# Side-chain changes in a nanobody against a Patella caerulea CARD domain-containing protein

Target, a CARD domain-containing protein from Patella caerulea: MQKQSSERIPDEHMAILQPHHDYMLDKIDPEPIVHSMFSKEIFSLDDKEQVLKADNRRNKMVIFLKLLYRSGSNAYPVFYEALENSGYVEMIKLFDDQDKQNRTSEPTFDLK

Starting nanobody, numbered sequentially along its chain: EVQLVESGGGLVQAGGSLRLSCVASGITIDDDLMAWYRQPPGNERDWVATIMDESAPYADSVKGRFTVSRDNAKNTLYLQMNSLEPEDTATYYCWDFDNDIWGQGTLVTVSS

Computed backbone of the complex, before any changes:
Amino acid sequence: MQKQSSERIPDEHMAILQPHHDYMLDKIDPEPIVHSMFSKEIFSLDDKEQVLKADNRRNKMVIFLKLLYRSGSNAYPVFYEALENSGYVEMIKLFDDQDKQNRTSEPTFDLK
Amino acid sequence: EVQLVESGGGLVQAGGSLRLSCVASGITIDDDLMAWYRQPPGNERDWVATIMDESAPYADSVKGRFTVSRDNAKNTLYLQMNSLEPEDTATYYCWDFDNDIWGQGTLVTVSS
């Protein structure tokens, strides 16, 4: 059923998400997002049900992020697309700005 | 009773070093996604660093100066802070993301 690997979200994606963890807890409704994560096979059925059963929006998001950070390399791209499709334009801007900042602060090498 | 208790803060001159500790009780933090945040006087909390297994993303402002680590035998998270600057002045908090539990904070004051 699940081709499940314990592979975690890559460090480069974590560095985009972590500065905004508190914002996501405060602002995101995980219900429409979790359905996308399930349909794209990032989350299992059990994962989706754990999120939806939590008491309130914040606690749903706590469970959602716990699962997201332990998902594989496709977790962030699928999450990004789900947020975009749900109209979370401010969150997308924060992610895009963070990614740009992260690239600027790291050593760069010319491609050959 | 579940608690995170930070310690190790204090007054230090610019250029100095401090090591902060976050001791957990009532839970085991071995596999938890843990983070350090800081709240400068009169400002909102800012993300500092997160530890997940062997990797630890850092905020740009602290990269190369701060190091997060975990000692599972002592159920303790550490933040080693080197080359401290006045803008590092803040109350430092540890946060267990998986359980959504904050410590009470430890004050760091960096004088010029």

All structures and binding effects here were predicted by a model, and experiments might show something different.

## Round 1: T28S and D53E

Together, T28S in CDR1 and D53E in CDR2 were predicted to be beneficial. Binder position 28 had no stable contact with the target before or after. E53 kept the salt bridge to target R8, though not the packing that D53 had against it. Glutamate's extra reach may suit this loop arginine, but neither change was tested alone. Both were carried forward.

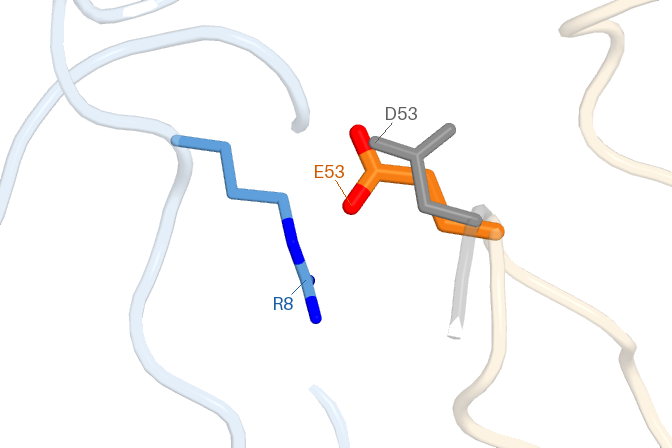
D53E beside target R8, with the old side chain gray, the new one orange and target residues blue. Here and below, any dashes link polar atoms that lie close in one sampled model; only those that persist from model to model count as bonds in the text.

## Round 2: P57L and D100F

The pairing of P57L in CDR2 with D100F in CDR3 was predicted to be strongly deleterious. Binder P57 had only grazed target Q18, whereas leucine lay against M14, A15 and Q18. F100 touched target V62 and K66 but could not replace aspartate's salt bridge to R58. Binder W95 also left target H21, D22 and L25. These losses probably outweighed the added packing.

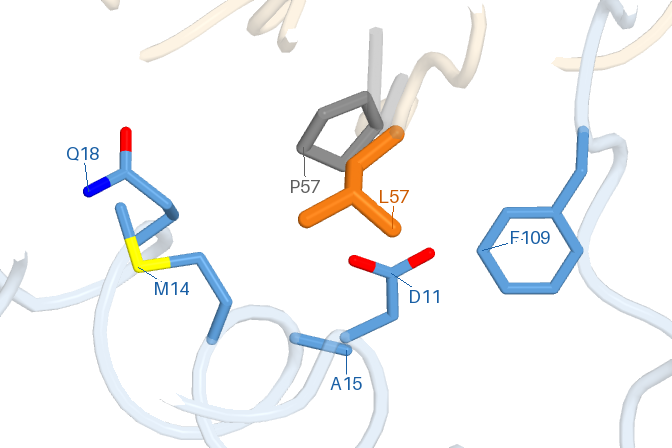
P57L with target D11, M14, A15, Q18 and F109.

## Round 3: T50L

On its own, T50L in CDR2 was predicted to be strongly deleterious. Binder T50 had nestled against target Q18 and formed a hydrogen bond to it. Leucine is larger and has no hydroxyl, so it may have crowded the site while removing that bond. The variant could not be placed reliably on the target.

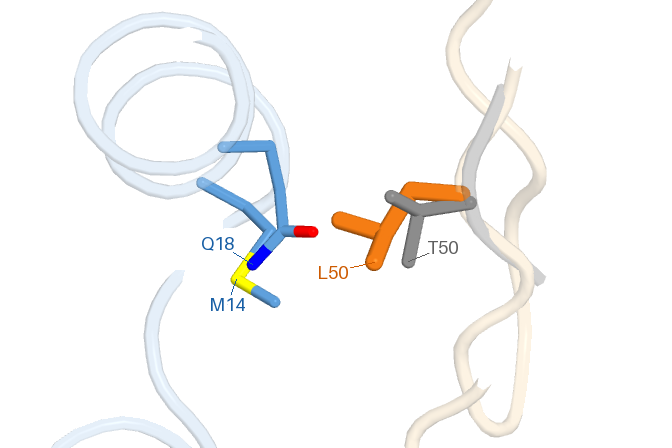
T50L laid onto the earlier design's pose, near target M14 and Q18.

## Round 4: L33T and T50D

Combining L33T in CDR1 with T50D was predicted to be strongly deleterious. Binder L33 had supplied a hydrophobic surface for target M14 and Y69, which the smaller threonine would cover less well. Aspartate put a charge where T50's neutral hydroxyl had met target Q18. With no dependable model of the complex, both explanations remained tentative.

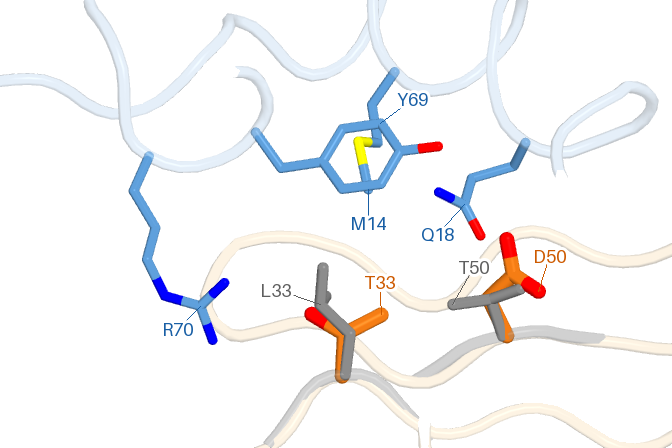
T50D and L33T laid onto the earlier design's pose, near target M14, Q18, Y69 and R70.

## Round 5: M52Y

The CDR2 change M52Y was predicted to be strongly deleterious. Methionine had rested on target R8 and M14, but tyrosine kept only R8. The nanobody shifted, and although its R45 gained a salt bridge to target D22, its W95 lost D22 and L25. Tyrosine's polar tip may have been hard to accommodate here.

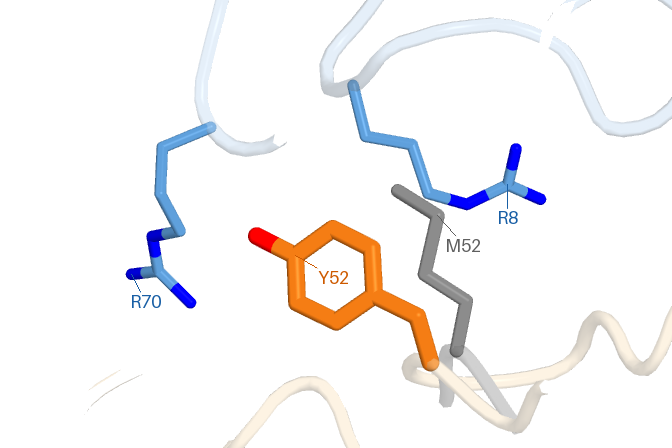
M52Y near target R8 and R70, with the old binder laid onto the new pose.

## Round 6: T50A

T50A was predicted to be strongly deleterious. Alanine gave up both the hydrogen bond and the packing with target Q18. Binder Y37 bonded to Q18 in a shifted pose, but W95 lost target D22 and L25, and D100 lost V62. Since a smaller residue also fared badly, crowding alone could not explain the sensitivity of position 50.

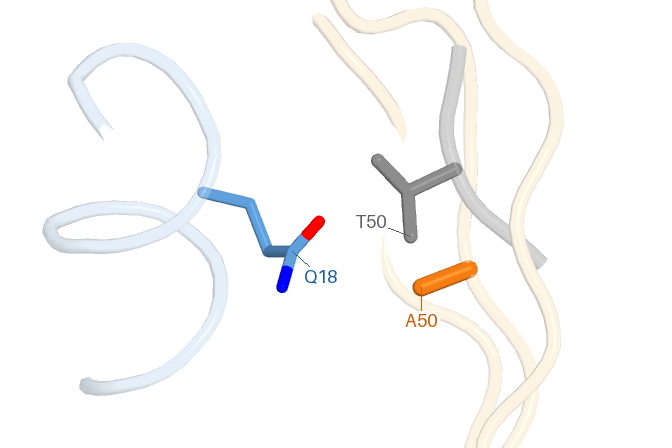
T50A beside target Q18.

## Round 7: D31P and D98A

Introducing D31P in CDR1 and D98A in CDR3 was predicted to be strongly deleterious. Both binder aspartates had held target R70, D31 through a backbone hydrogen bond and D98 through a salt bridge. P31 made no lasting contact, and A98 only brushed target K66, on which D98 had rested. Binder D32 took up R70 as the pose moved, apparently an inadequate replacement, and W95 again lost target D22 and L25.

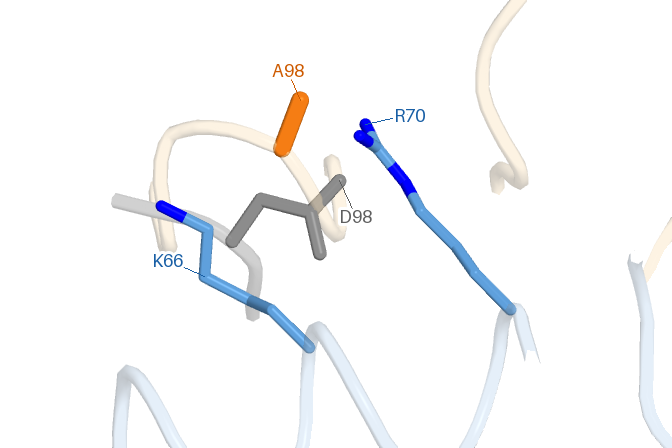
D98A with target K66 and R70.

## Round 8: S55D and D100E

S55D in CDR2, made with D100E, was predicted to be strongly deleterious. Binder S55 had lightly touched target R8 and D11; aspartate leaned on R8 but put a like charge near D11. E100 kept the salt bridge to target R58 and the contact with V62. The cost may have lain elsewhere, since the binder moved, breaking D98's bridge to target R70 and W95's contacts with D22 and L25.

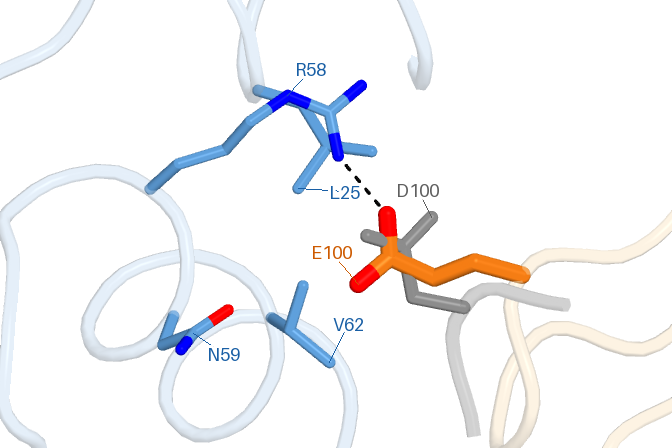
D100E with target L25, R58, N59 and V62.

## Round 9: T50I and F97V

The prediction for T50I with the CDR3 change F97V was strongly deleterious. The nanobody adopted a different pose, with I50 against target Y69 instead of Q18. V97 made a backbone hydrogen bond to target R70, whereas F97 had lain against H21. Isoleucine is branched like threonine but lacks its hydroxyl, again suggesting that the bond to Q18 mattered, although valine may have contributed.

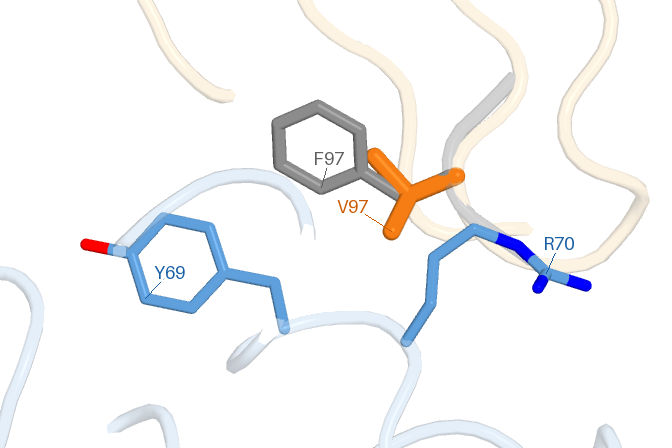
F97V near target Y69 and R70, with the old binder laid onto the new pose.

## Round 10: D98E and D100Q

Two CDR3 changes, D98E and D100Q, were jointly predicted to be deleterious. Binder E98 formed a salt bridge with target K66 in place of D98's bridge to R70. Q100 stayed on target V62 but offered R58 only a neutral hydrogen bond. The longer side chains may have displaced the loop, as binder W95 came away from target D22 and L25.

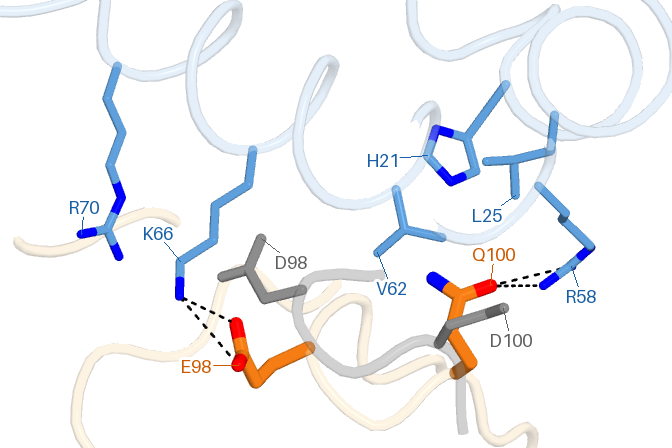
D100Q and D98E with target H21, L25, R58, V62, K66 and R70.

## Round 11: D31N and L33F

In CDR1, D31N with L33F was predicted to be deleterious. Binder N31 preserved the backbone hydrogen bond to target R70. F33 kept target M14 but exchanged Y69 for R8 and R70. The larger ring may have driven the accompanying shift, in which binder M52 lost target R8 and W95 lost D22 and L25.

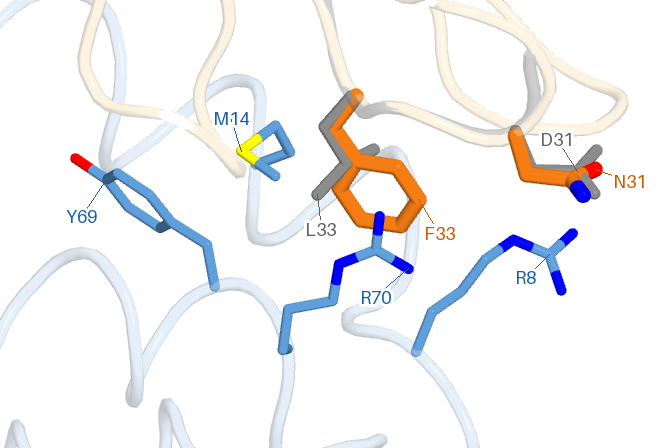
L33F and D31N near target R8, M14, Y69 and R70, with the old binder laid onto the new pose.

## Round 12: S55Q and F97M

S55Q and F97M together were predicted to be deleterious. Binder Q55 reached further than serine, forming hydrogen bonds to target D11 and the backbone of I9, while M97 kept phenylalanine's contact with H21. The pose shifted and binder M52 lost target R8, but the contacts did not clearly explain the decline.

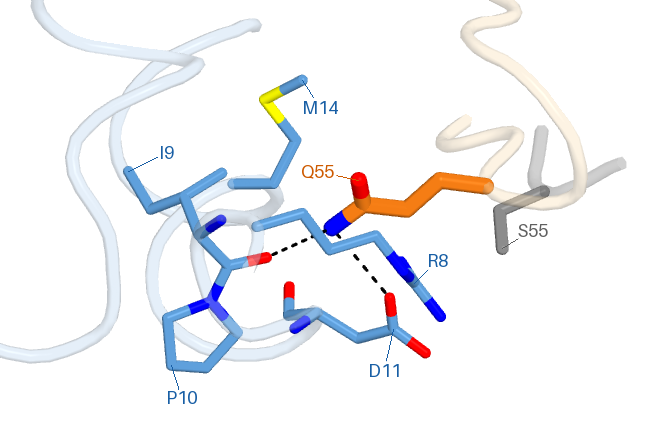
S55Q with target R8, I9, P10, D11 and M14.

## Round 13: D100E

Tested alone, D100E was predicted to be deleterious. Glutamate still touched target V62, but this time the salt bridge to R58 was absent. In the shifted complex, binder D98 lost target K66 and W95 lost D22 and L25. Because the charge was unchanged, aspartate's shorter length appeared to matter.

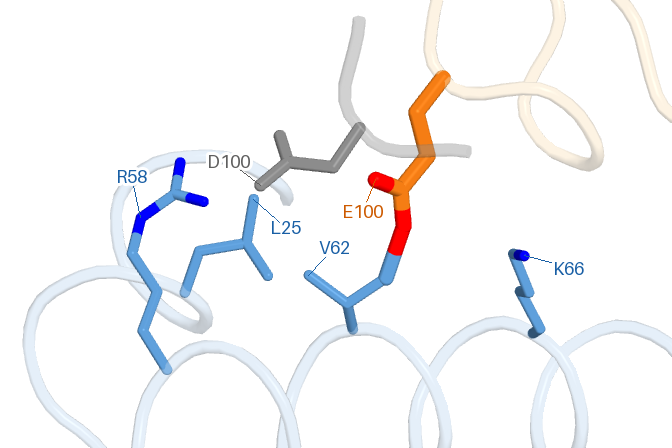
D100E with target L25, R58, V62 and K66.

## Round 14: F97L

The single change F97L was predicted to be beneficial. Leucine sat against target H21, as phenylalanine had. The pose adjusted, bringing binder W47 onto target A15 and P57 onto D11 and M14. Similar gains had appeared in poorer variants, but here W95 kept its hold. A compact hydrophobic side chain may have let the binder settle without that sacrifice. F97L joined the best design so far.

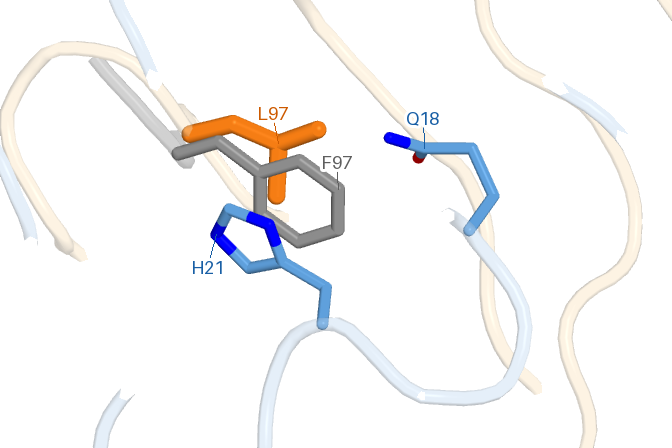
F97L with target Q18 and H21.

## Round 15: M52F

M52F was predicted to be neutral. In the best design so far, binder M52 lay against target R8 and R70, and phenylalanine did the same. Its tolerance suggested that tyrosine's hydroxyl had been the difficulty in round 5, although position 97 also differed between those designs. Methionine was retained.

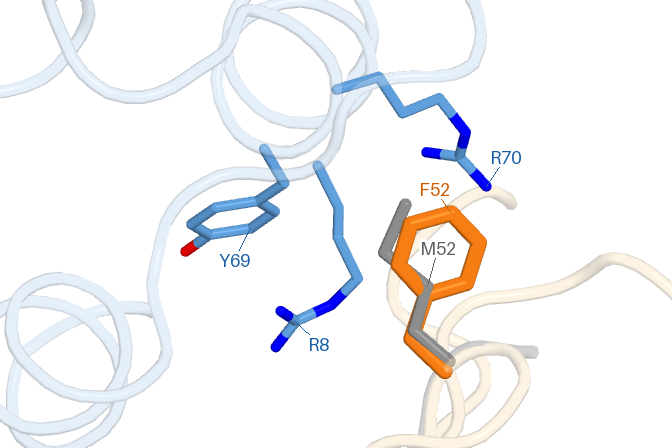
M52F with target R8, Y69 and R70.

## Round 16: M52F and P57F

When M52F was combined with P57F, the pair was predicted to be beneficial. Binder F52 added target M14 to its contacts with R8 and R70, and F57 extended proline's coverage of D11 and M14 to A15. Binder E53 regained its salt bridge to target R8, D60 bonded to Q101, and Y37 moved from the Q18 backbone to D22, while W47 left A15.

Since M52F alone had been neutral, the gain probably came from F57, either by itself or with F52 in covering the hydrophobic M14. Both changes were kept.

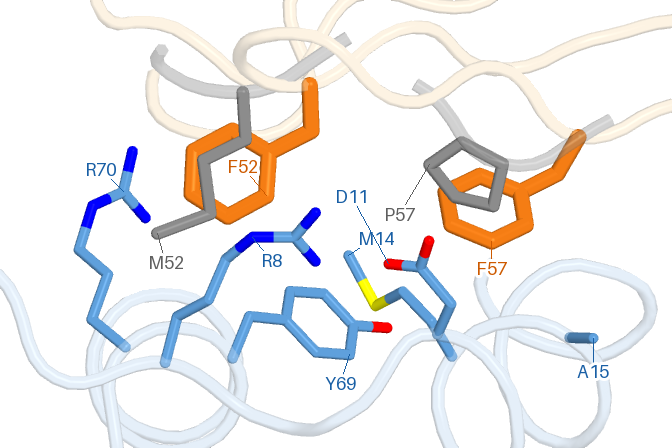
M52F and P57F with target R8, D11, M14, A15, Y69 and R70.

## Round 17: L97R and D98E

L97R with D98E was predicted to be strongly deleterious, and no reliable complex emerged. Binder L97 had lain against target H21, while D98 had touched K66 and paired with R70. Arginine brought positive charge toward an already basic surface, and glutamate may have altered the reach to R70. Their effects could not be separated.

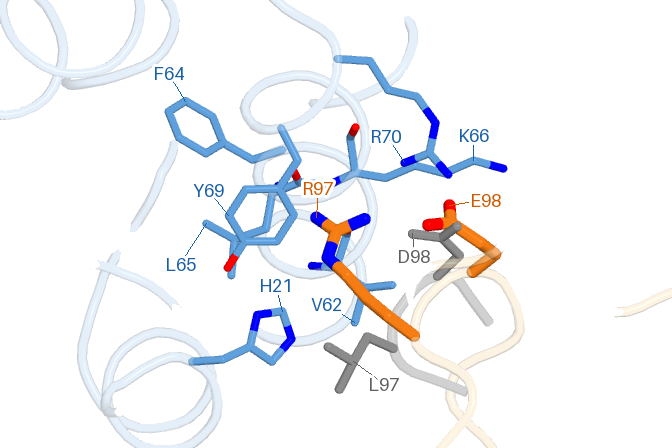
L97R and D98E laid onto the earlier design's pose, near target H21, V62, F64, L65, K66, Y69 and R70.

## Round 18: F52Y and F57D

Making F52Y and F57D together was predicted to be strongly deleterious, leaving the binder's placement uncertain. Both phenylalanines had covered target M14. Tyrosine added a hydroxyl near target R8 and R70, while aspartate replaced the ring over D11 and A15 with a charge that D11 would probably repel. Either could have disrupted the patch.

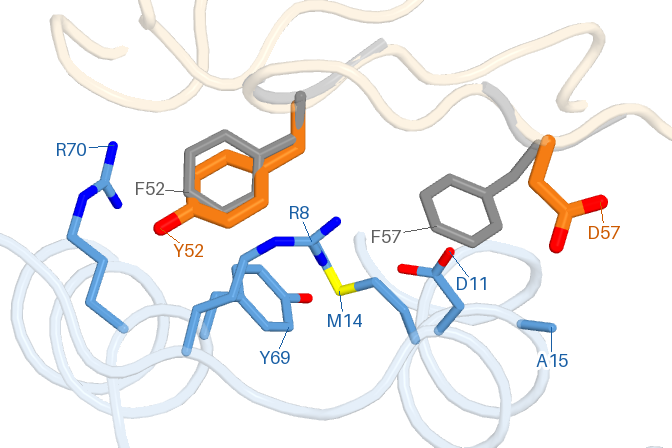
F52Y and F57D laid onto the earlier design's pose, near target R8, D11, M14, A15, Y69 and R70.

## The resulting design

The best design overall came from round 16 and carried T28S, M52F, D53E, P57F and F97L. It was predicted to be a large improvement on the start, with a confidently modelled interface.

Final sequence: EVQLVESGGGLVQAGGSLRLSCVASGISIDDDLMAWYRQPPGNERDWVATIFEESAFYADSVKGRFTVSRDNAKNTLYLQMNSLEPEDTATYYCWDLDNDIWGQGTLVTVSS

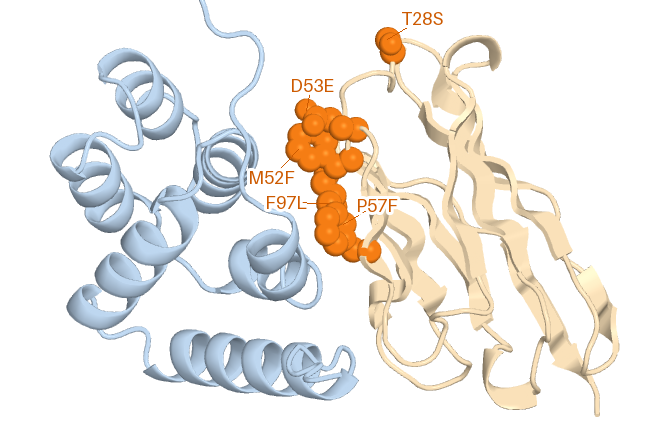
The final complex, with the target pale blue, the binder pale orange and side chains that differ from the start as orange spheres.

## What this target wants from a binder

The predictions favor a small hydroxyl-bearing residue at binder position 50, where threonine bonded to target Q18 and every variant with a replacement fared much worse. They also favor keeping binder W95 against target H21, D22 and L25. W95 was never changed, but its displacement recurred in poorer designs.

Around target M14, the predictions favor hydrophobic coverage from binder L33, F52 and F57, with a compact leucine at 97 against target H21. The target's arginines suit acidic partners of the appropriate length: binder E53 for R8, D98 for R70 and D100 for R58.

The predictions argue against tyrosine at binder position 52 and against lengthening D100. Less certainly, because the changes came in pairs, they discourage charge at 57 or 97 and replacement of L33, S55 or D98. New contacts were seldom predicted to help when existing ones were lost in exchange.